The target is a DUF5335 family protein from Thiohalocapsa.

Target sequence: MAHAEIHSPDHTRTDTLMRTETVPPNAWPDACADFSRTHHGWLVQVLTLPTTAVADGDRTSAKEIAADLPLAEVAAVAADPLPNIDIRVGDQRRRTVQRVERPKSLKIEKDPDGAVMGLRIDDSDGVTTLVHFRTVMPTERLDGLAASEH

Starting minibinder sequence: GRYRRVTVYRNGRREIFYFEYDNEYFDELNLDVELYIQRLEGGRYRFDLVVLYRGDPYTVSIKLPGSDRFSKREIERVFKELIDAFLDYLRQ

Co-folded model of the target and the binder:
Amino acid sequence: MAHAEIHSPDHTRTDTLMRTETVPPNAWPDACADFSRTHHGWLVQVLTLPTTAVADGDRTSAKEIAADLPLAEVAAVAADPLPNIDIRVGDQRRRTVQRVERPKSLKIEKDPDGAVMGLRIDDSDGVTTLVHFRTVMPTERLDGLAASEH
Amino acid sequence: GRYRRVTVYRNGRREIFYFEYDNEYFDELNLDVELYIQRLEGGRYRFDLVVLYRGDPYTVSIKLPGSDRFSKREIERVFKELIDAFLDYLRQ
């Protein structure tokens, strides 16, 4: 018999450990396809910010590309030396595409229970793109998990 | 019976459900609640009921064996269970 767990404000973990899974570049096409198939239509926020700001937990420089839009696709698109990564959000009438050029890392972010929280893509120009699902955890805690990596 | 309009985020999508839940104590508390259903690794699912009580957020969570699509009836049963667990917590 499953048992409910209660997390009060006084017992909320202030340093929630997010698990990250680094996807090697040769696996990007398959990983992006699997991610898209599994999370098609999930509401996402898409942000870009300096990679150093992610480590510092600083969201003041973040640019919001999308807020609460359904994920349509994440795709690795052939380019040299590594694929670009395209993120498509919105419905068929109003589609936004965020292209990450010259990505150097792709990470799948999960909470401690293994719930997929989203993607992190760092490019070669010191810019990070975050794709975050609508989740029970505040956005600040997701940023805090990234900052705690330093 | 009393019906409650509940926002549910299932598989990342926003849905509105009307669940039958008749509880006088719950009514007195005037709680704001939302329900999240998220897939975990290994094929299990986590239901998270977020309760705003006196301005503070509480989370009541349960992990269940996997189903890609819980029926409205199944979601309603879990909603009631999580609400009841929260009310029991307050009574302690």
């Amino acid at each position: 018999m499953a048992h409910a767990e209660i997390h009060s404000p006084d017992h909320t973990r202030t340093d929630t450990l997010m698990r990250t899974e680094t996807v090697p570049p040769n696996a990007w096409p398959d990983a992006c396809a699997d991610f898209s198939r599994t999370h098609h239509g999930w509401l996402v926020q898409v942000l870009t910010l300096p990679t150093t700001a992610v480590a510092d937990g600083d969201r003041t420089s973040a640019k919001e590309i999308a807020a609460d839009l359904p994920l349509a696709e994440v795709a690795a698109v052939a380019a040299d030396p590594l694929p670009n990564i395209d993120i498509r959000v919105g419905d068929q009438r109003r589609r936004t595409v965020q292209r990450v050029e010259r990505p150097k890392s792709l990470k799948i972010e999960k909470d401690p229970d293994g719930a997929v929280m989203g993607l992190r893509i760092d490019d070669s120009d010191g810019v990070t793109t975050l794709v975050h699902f609508r989740t029970v955890m505040p956005t600040e805690r997701l940023d805090g998990l990234a900052a705690s990596e330093h | 019976g009393r019906y409650r309009r509940v926002t549910v985020y299932r598989n990342g999508r926003r849905e509105i459900f009307y669940f039958e839940y008749d509880n006088e104590y719950f009514d007195e508390l005037n709680l704001d609640v939302e329900l999240y259903i998220q897939r975990l690794e290994g094929g299990r699912y986590r239901f998270d009921l977020v309760v705003l009580y006196r301005g503070d957020p509480y989370t009541v969570s349960i992990k269940l064996p996997g189903s890609d699509r819980f029926s409205k009836r199944e979601i309603e049963r879990v909603f009631k269970e999580l609400i009841d667990a929260f009310l029991d917590y307050l009574r302690q």

Every structure and binding effect described here is predicted by computation, and none is measured.

The first variant changes the binder by N11D/Y36V/R39Y. Loop residue N11 lies against target W42 and makes a backbone hydrogen bond with it, strand residue Y36 covers target T135 and V136, and R39 only grazes target A115. The variant underperforms in silico, leaving the starting design as the reference, the best so far. The binder shifts, D11 keeps only the hydrogen bond, and V36 reaches only T135. Reduced packing may be the cost.

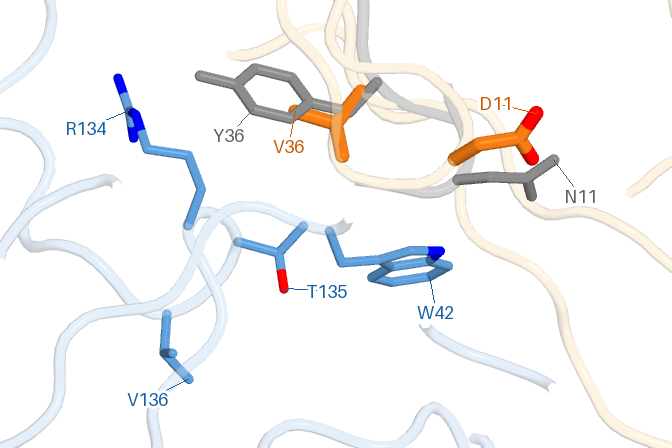
Y36V and N11D near target W42, R134, T135 and V136, with old side chains gray, new ones orange and target residues blue. Throughout, dashed lines are the polar contacts of just the one model drawn; a bond that most other predictions lack is treated as absent in the text.

R46M/D48Q alters neighbors on the binder's fourth strand. R46 forms salt bridges with target D111 and D113, while D48 rests on target V136. The predicted loss is large, and no reliable binding pose emerges. Methionine cannot pair with the aspartates, a plausible cause, although D48Q may contribute.

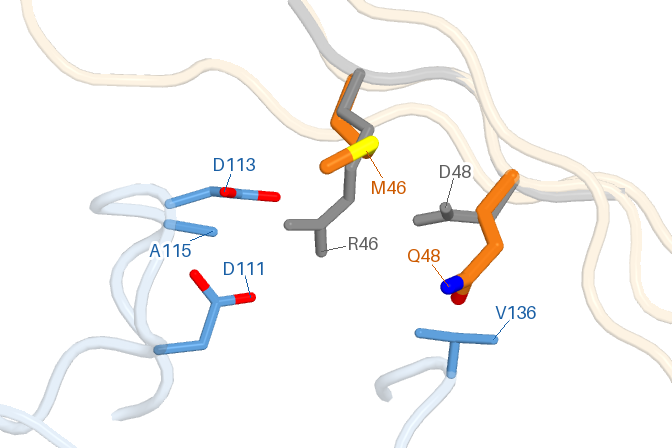
R46M and D48Q overlaid on the reference pose, with target D111, D113, A115 and V136.

In N23D/Q38R/T59Y, binder N23 sits in a loop with no lasting target contact, Q38 brushes target A115, T135 and V136, and T59 pairs its backbone with target H7. This combination is predicted to be highly advantageous and becomes the reference. R38 packs against target W42, A115 and M117 and hydrogen-bonds to T135. Y59 keeps the backbone pairing and adds packing and hydrogen bonds with target R13 and T135. The pose shifts, moving binder Y9 from target R134 onto W42 and L43. The longer side chains probably fill out the interface, but the credit cannot be divided.

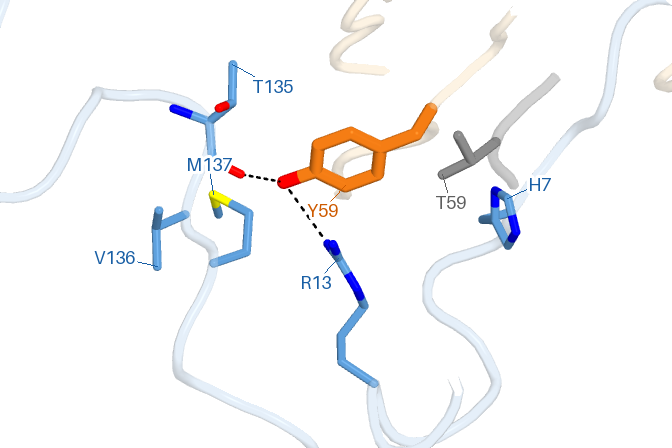
T59Y with target H7, R13, T135, V136 and M137.

R39F/V60T changes binder R39, at the fringe of target G114 and A115, and V60, a fifth-strand residue lying against target I6. It underperforms badly in silico. F39 makes little contact and T60 still meets I6, but the binder shifts and its Y9 returns from target W42 to R134. A polar hydroxyl may be a poor neighbor for the hydrophobic I6.

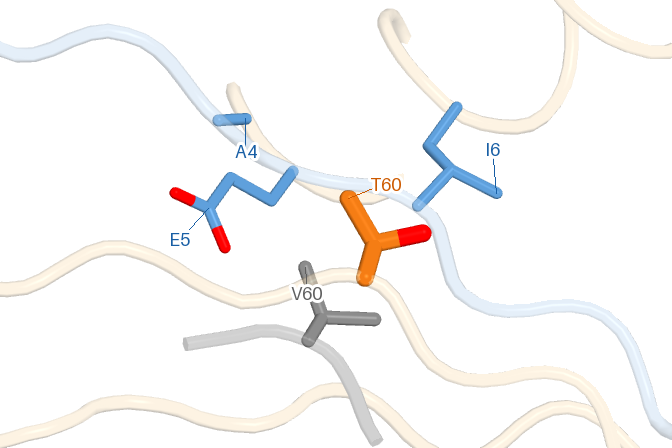
V60T with target A4, E5 and I6.

L40V/E41D/R46F involves binder residues that face one target loop. L40 sits against target D113 and A115, E41 contacts D113 and G114 and forms a salt bridge with target R19, and R46 pairs with target D111 and D113. The changes are predicted to be severely damaging, leaving no dependable pose. Two side chains shorten and another loses its charge, which together could loosen the hold on this acidic loop.

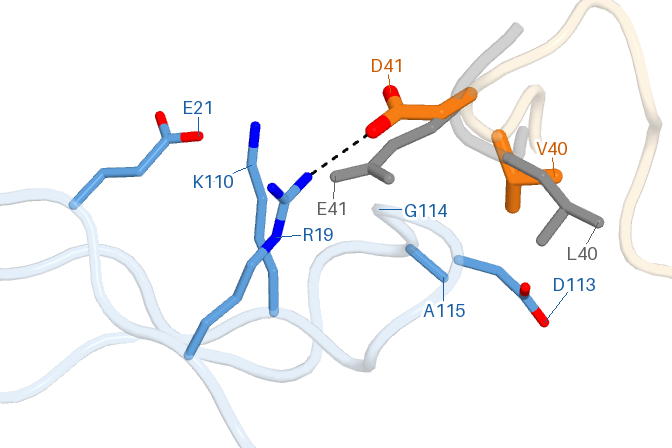
E41D and L40V with target R19, E21, K110, D113, G114 and A115.

Two salt bridges are at stake in E34R/K63R: binder E34 with target R134, and binder K63 with target D113. A heavy predicted loss follows, and the complex cannot be modelled with confidence. K63R preserves its charge, whereas E34R would set one arginine against another, making repulsion the likelier explanation.

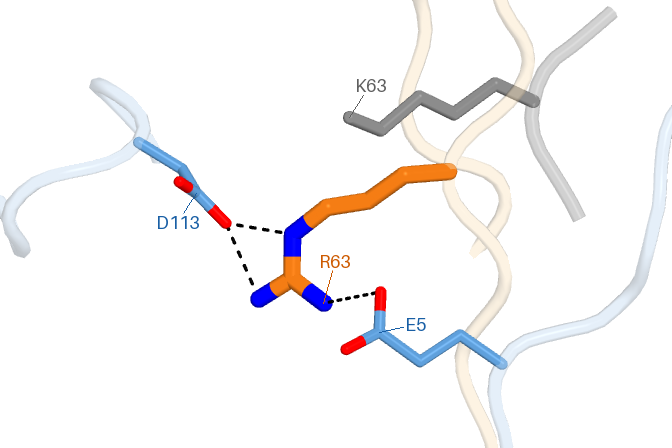
K63R with target E5 and D113.

Y9F/Y36F removes the hydroxyls from two binder tyrosines. Y9, on the first strand, lies against target W42 and L43, and Y36 against W42 and T135. The variant falls far short of the reference in silico, with no convincing pose. Both residues are modelled as packing contacts, so the interactions do not explain why their hydroxyls should matter.

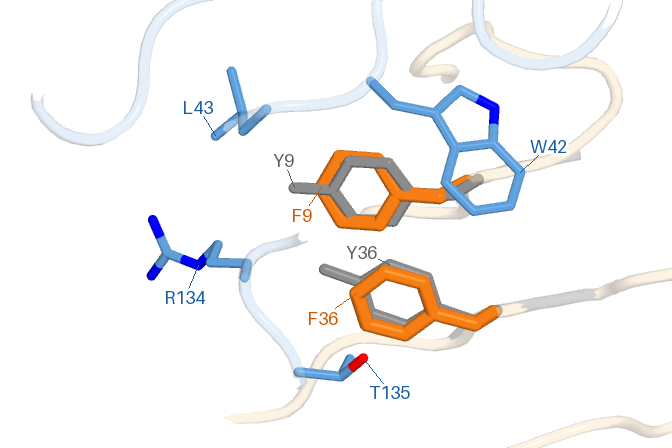
Y9F and Y36F overlaid on the reference pose, with target W42, L43, R134 and T135.

Y59T/R69K/R73E restores threonine where binder Y59 contacts target H7, R13 and T135. Binder R69, in a loop, and R73, in a helix, have no persistent target partners. The result is a large predicted loss. T59 retains only the backbone pairing with H7, and binder Y9 swings back to target R134, as in the starting design. This suggests that position 59 helps set the pose, though the other changes could act indirectly.

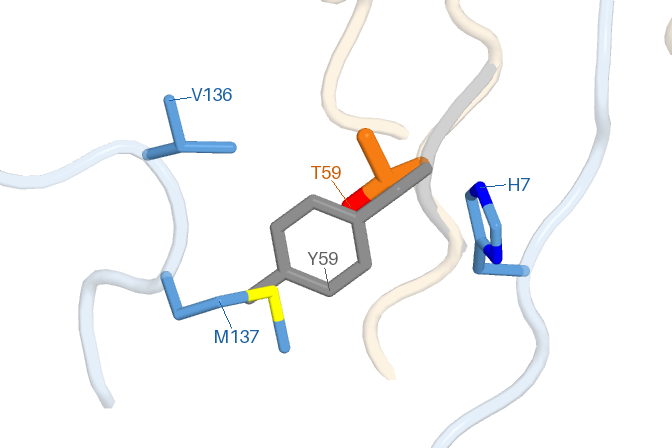
Y59T with the earlier binder overlaid on the new pose, near target H7, V136 and M137.

In Y36E/V60Y, the outgoing binder residues are Y36, against target W42 and T135, and V60, against target I6. The pair is predicted to be very damaging, and the binder finds no well-defined placement. Glutamate would put a charge where a ring meets W42, and tyrosine may crowd I6.

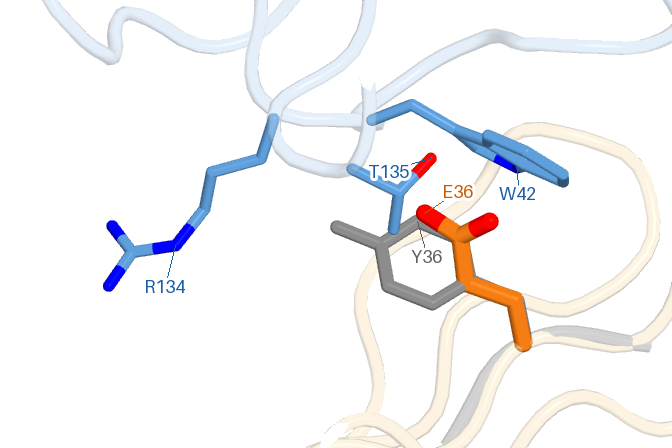
Y36E overlaid on the reference pose, with target W42, R134 and T135.

R13G/L40I changes binder R13, which makes backbone hydrogen bonds with target H40 and W42 from the second strand, and L40, which lies against target D113 and A115. The variant outperforms the reference in silico and takes its place. G13 keeps the bond to W42, and I40 keeps the leucine's partners. Binder E41 now also packs against D113 and no longer sits near the like-charged target E21. Isoleucine's preference for strands may help, as may glycine's flexibility, but neither is tested alone.

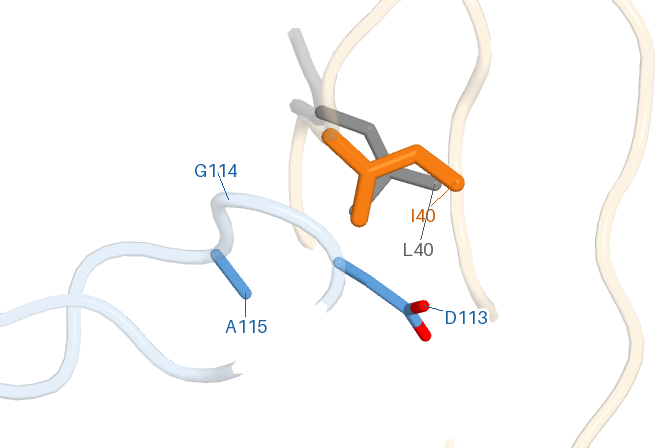
L40I with target D113, G114 and A115.

Y9W/D48Y enlarges binder Y9, which rests on target W42 and L43, and D48, which now has no consistent target contact. The predicted loss is severe, with no trustworthy pose. The bigger rings may not fit between the binder's sheet and the target.

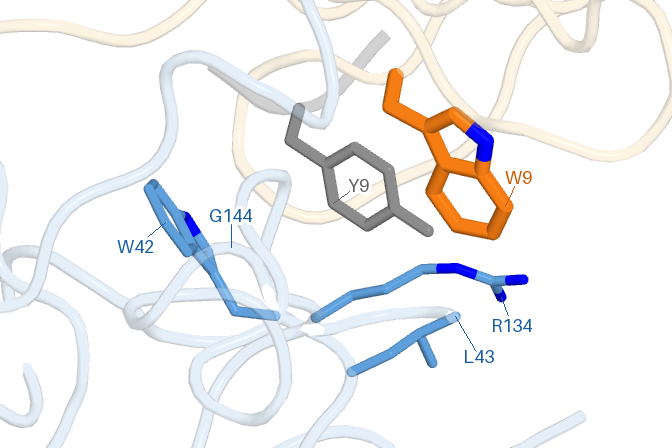
Y9W with target W42, L43, R134 and G144.

In R10L/G13R/E41D, binder R10 and G13 both make backbone hydrogen bonds with target W42, while E41 pairs with target R19 and contacts D113 and G114. The variant is predicted to be damaging. L10 loses its contact, and the restored R13 bonds to target H40 and packs against W42. D41 holds the salt bridge but no longer reaches G114. Binder R5 and T7 also lose contacts at target D143 and G144, so the cost may be spread across several sites.

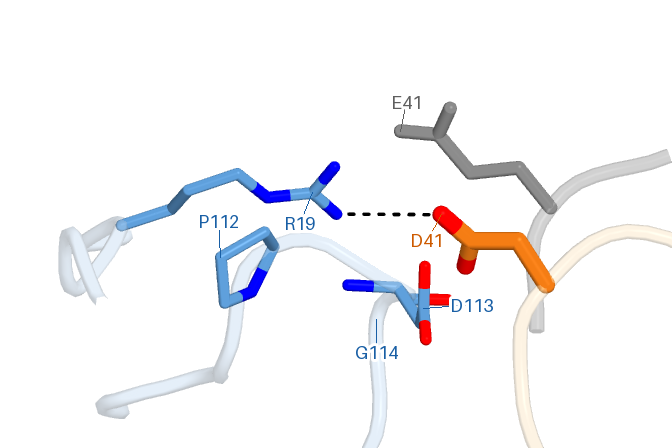
E41D with target R19, P112, D113 and G114.

T7V/R10I/V50A changes binder T7, which hydrogen-bonds to the backbone of target D143 and touches G144, R10, which bonds to target W42, and V50, which sits against target L142. It underperforms by a wide margin in silico. V7 lacks the hydroxyl for that bond, I10 loses W42, and A50 no longer reaches L142 as the pose shifts. A weaker hold on the target's C-terminal loop is a likely contributor.

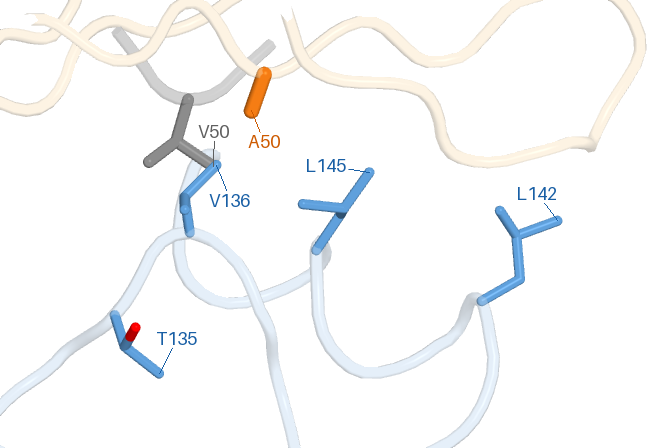
V50A with target T135, V136, L142 and L145.

E34D/R38E acts on the binder's third strand. E34 pairs with target R134, packs against L142 and hydrogen-bonds to the G144 backbone, while R38 contacts target A115 and hydrogen-bonds to T135. The prediction is a major loss, without a credible pose. Aspartate may be too short to serve all of E34's partners, and R38E brings a negative charge toward the target's acidic loop.

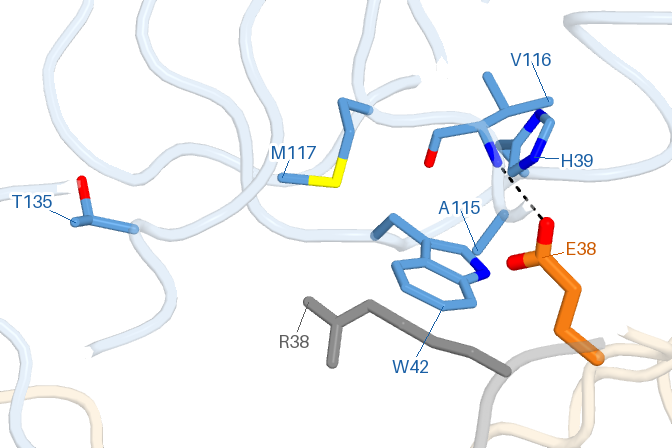
R38E with target H39, W42, A115, V116, M117 and T135.

R10Q/Y59Q puts glutamine in place of binder R10, with its backbone bond to target W42, and Y59, which bonds to the backbones of target H7 and T135. The changes are predicted to be tolerated, with no clear gain, so the reference stays. Q10 keeps the W42 bond, and Q59 keeps H7 but loses T135. The ring at 59 therefore seems dispensable in this setting, although the earlier variant with the shorter threonine fared poorly.

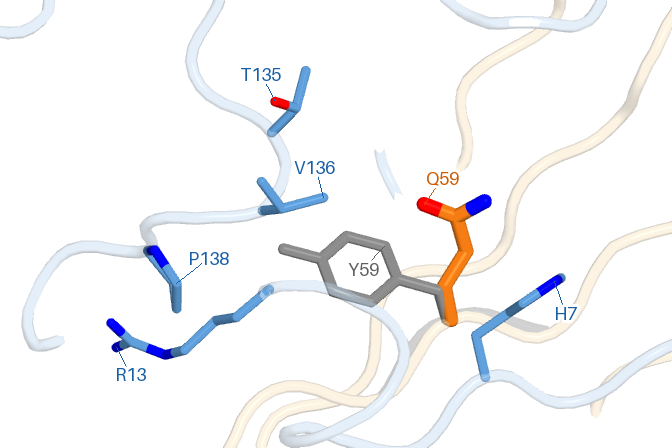
Y59Q with target H7, R13, T135, V136 and P138.

Y36H/I62F replaces binder Y36, against target W42 and T135, and I62, which lies along target A2, H3 and A4. The variant is predicted to be strongly damaging, and its placement is unresolved. Histidine offers W42 a smaller, more polar ring, while phenylalanine could disturb the neighboring strand pairing.

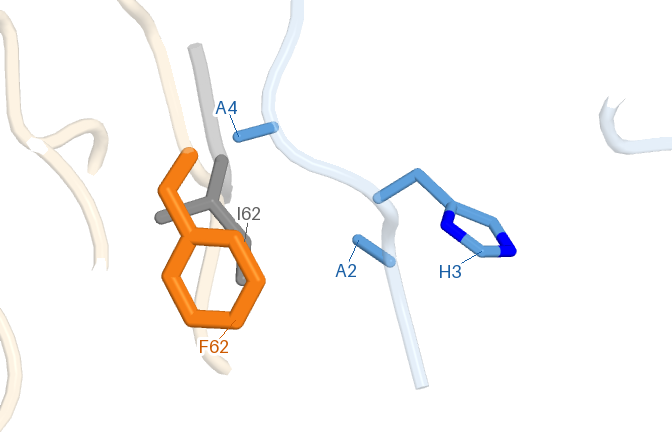
I62F with target A2, H3 and A4.

R10Q/Y58W again changes binder R10, bonded to target W42, this time with Y58, which covers target S8 and P9. In silico it performs about level with the reference, which is retained. Q10 preserves the backbone bond, and W58 extends its packing to target I6. There appears to be room for a larger ring, but the added contact brings no evident benefit.

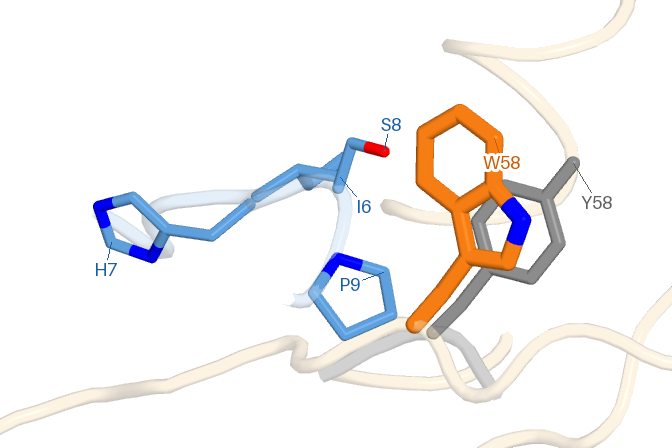
Y58W with target I6, H7, S8 and P9.

I40L/S61T returns leucine to binder position 40, against target D113 and A115, and alters S61, whose backbone pairs with target E5. A large loss is predicted. Both new residues keep those contacts, but binder E41 trades its salt bridge with target R19 for one with K110 and loses its backbone bond to D113. Leucine served in earlier references, so the added branch at 61 may share the blame.

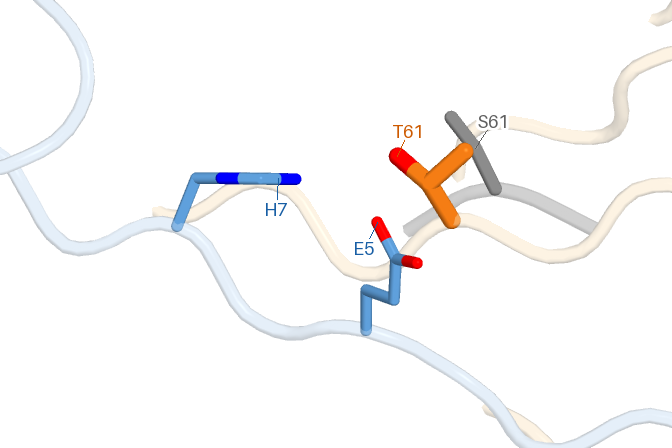
S61T with target E5 and H7.

The best design overall carries R13G/N23D/Q38R/L40I/T59Y. It far outperforms the starting design in silico, and its interface is modelled with confidence.

Final sequence: GRYRRVTVYRNGGREIFYFEYDDEYFDELNLDVELYIRRIEGGRYRFDLVVLYRGDPYYVSIKLPGSDRFSKREIERVFKELIDAFLDYLRQ

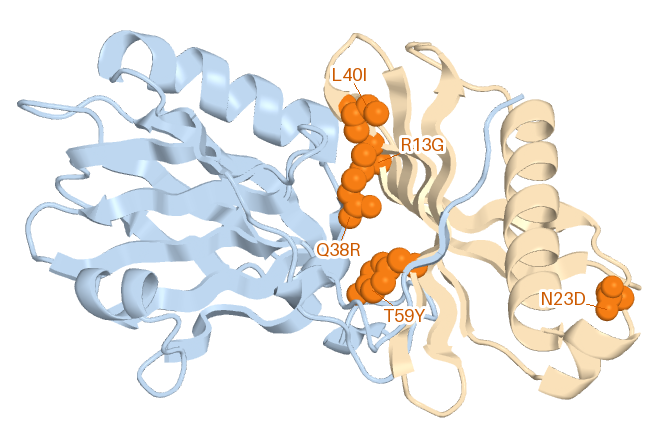
The whole final complex, with the target pale blue, the binder pale orange and side chains that differ from the start shown as orange spheres.

The predictions favor a binder that pairs a strand with the target's N-terminal segment, through backbone bonds from binder positions 59 and 61 to target H7 and E5. Along that strand they favor tyrosine or tryptophan at 58, tyrosine or glutamine at 59, serine at 61, and the aliphatic V60 and I62.

Around target W42, L43 and T135, the preferred binder residues are tyrosines at 9 and 36, arginine at 38 and glycine at 13. Position 10 accepts arginine or glutamine, which keep its backbone bond. The target's acidic D111 and D113 are best met by binder R46 and K63, with I40 packed alongside and E41 reaching target R19. Binder E34 complements target R134, while binder T7 and V50 hold the loop from target L142 to G144.

Since every variant combines changes, these preferences are inferences. The predictions argue against removing or reversing the paired charges, shortening the glutamates at 34 and 41, replacing the tyrosines at 9 and 36, placing aliphatic residues at 10, or adding bulk at 60 to 62.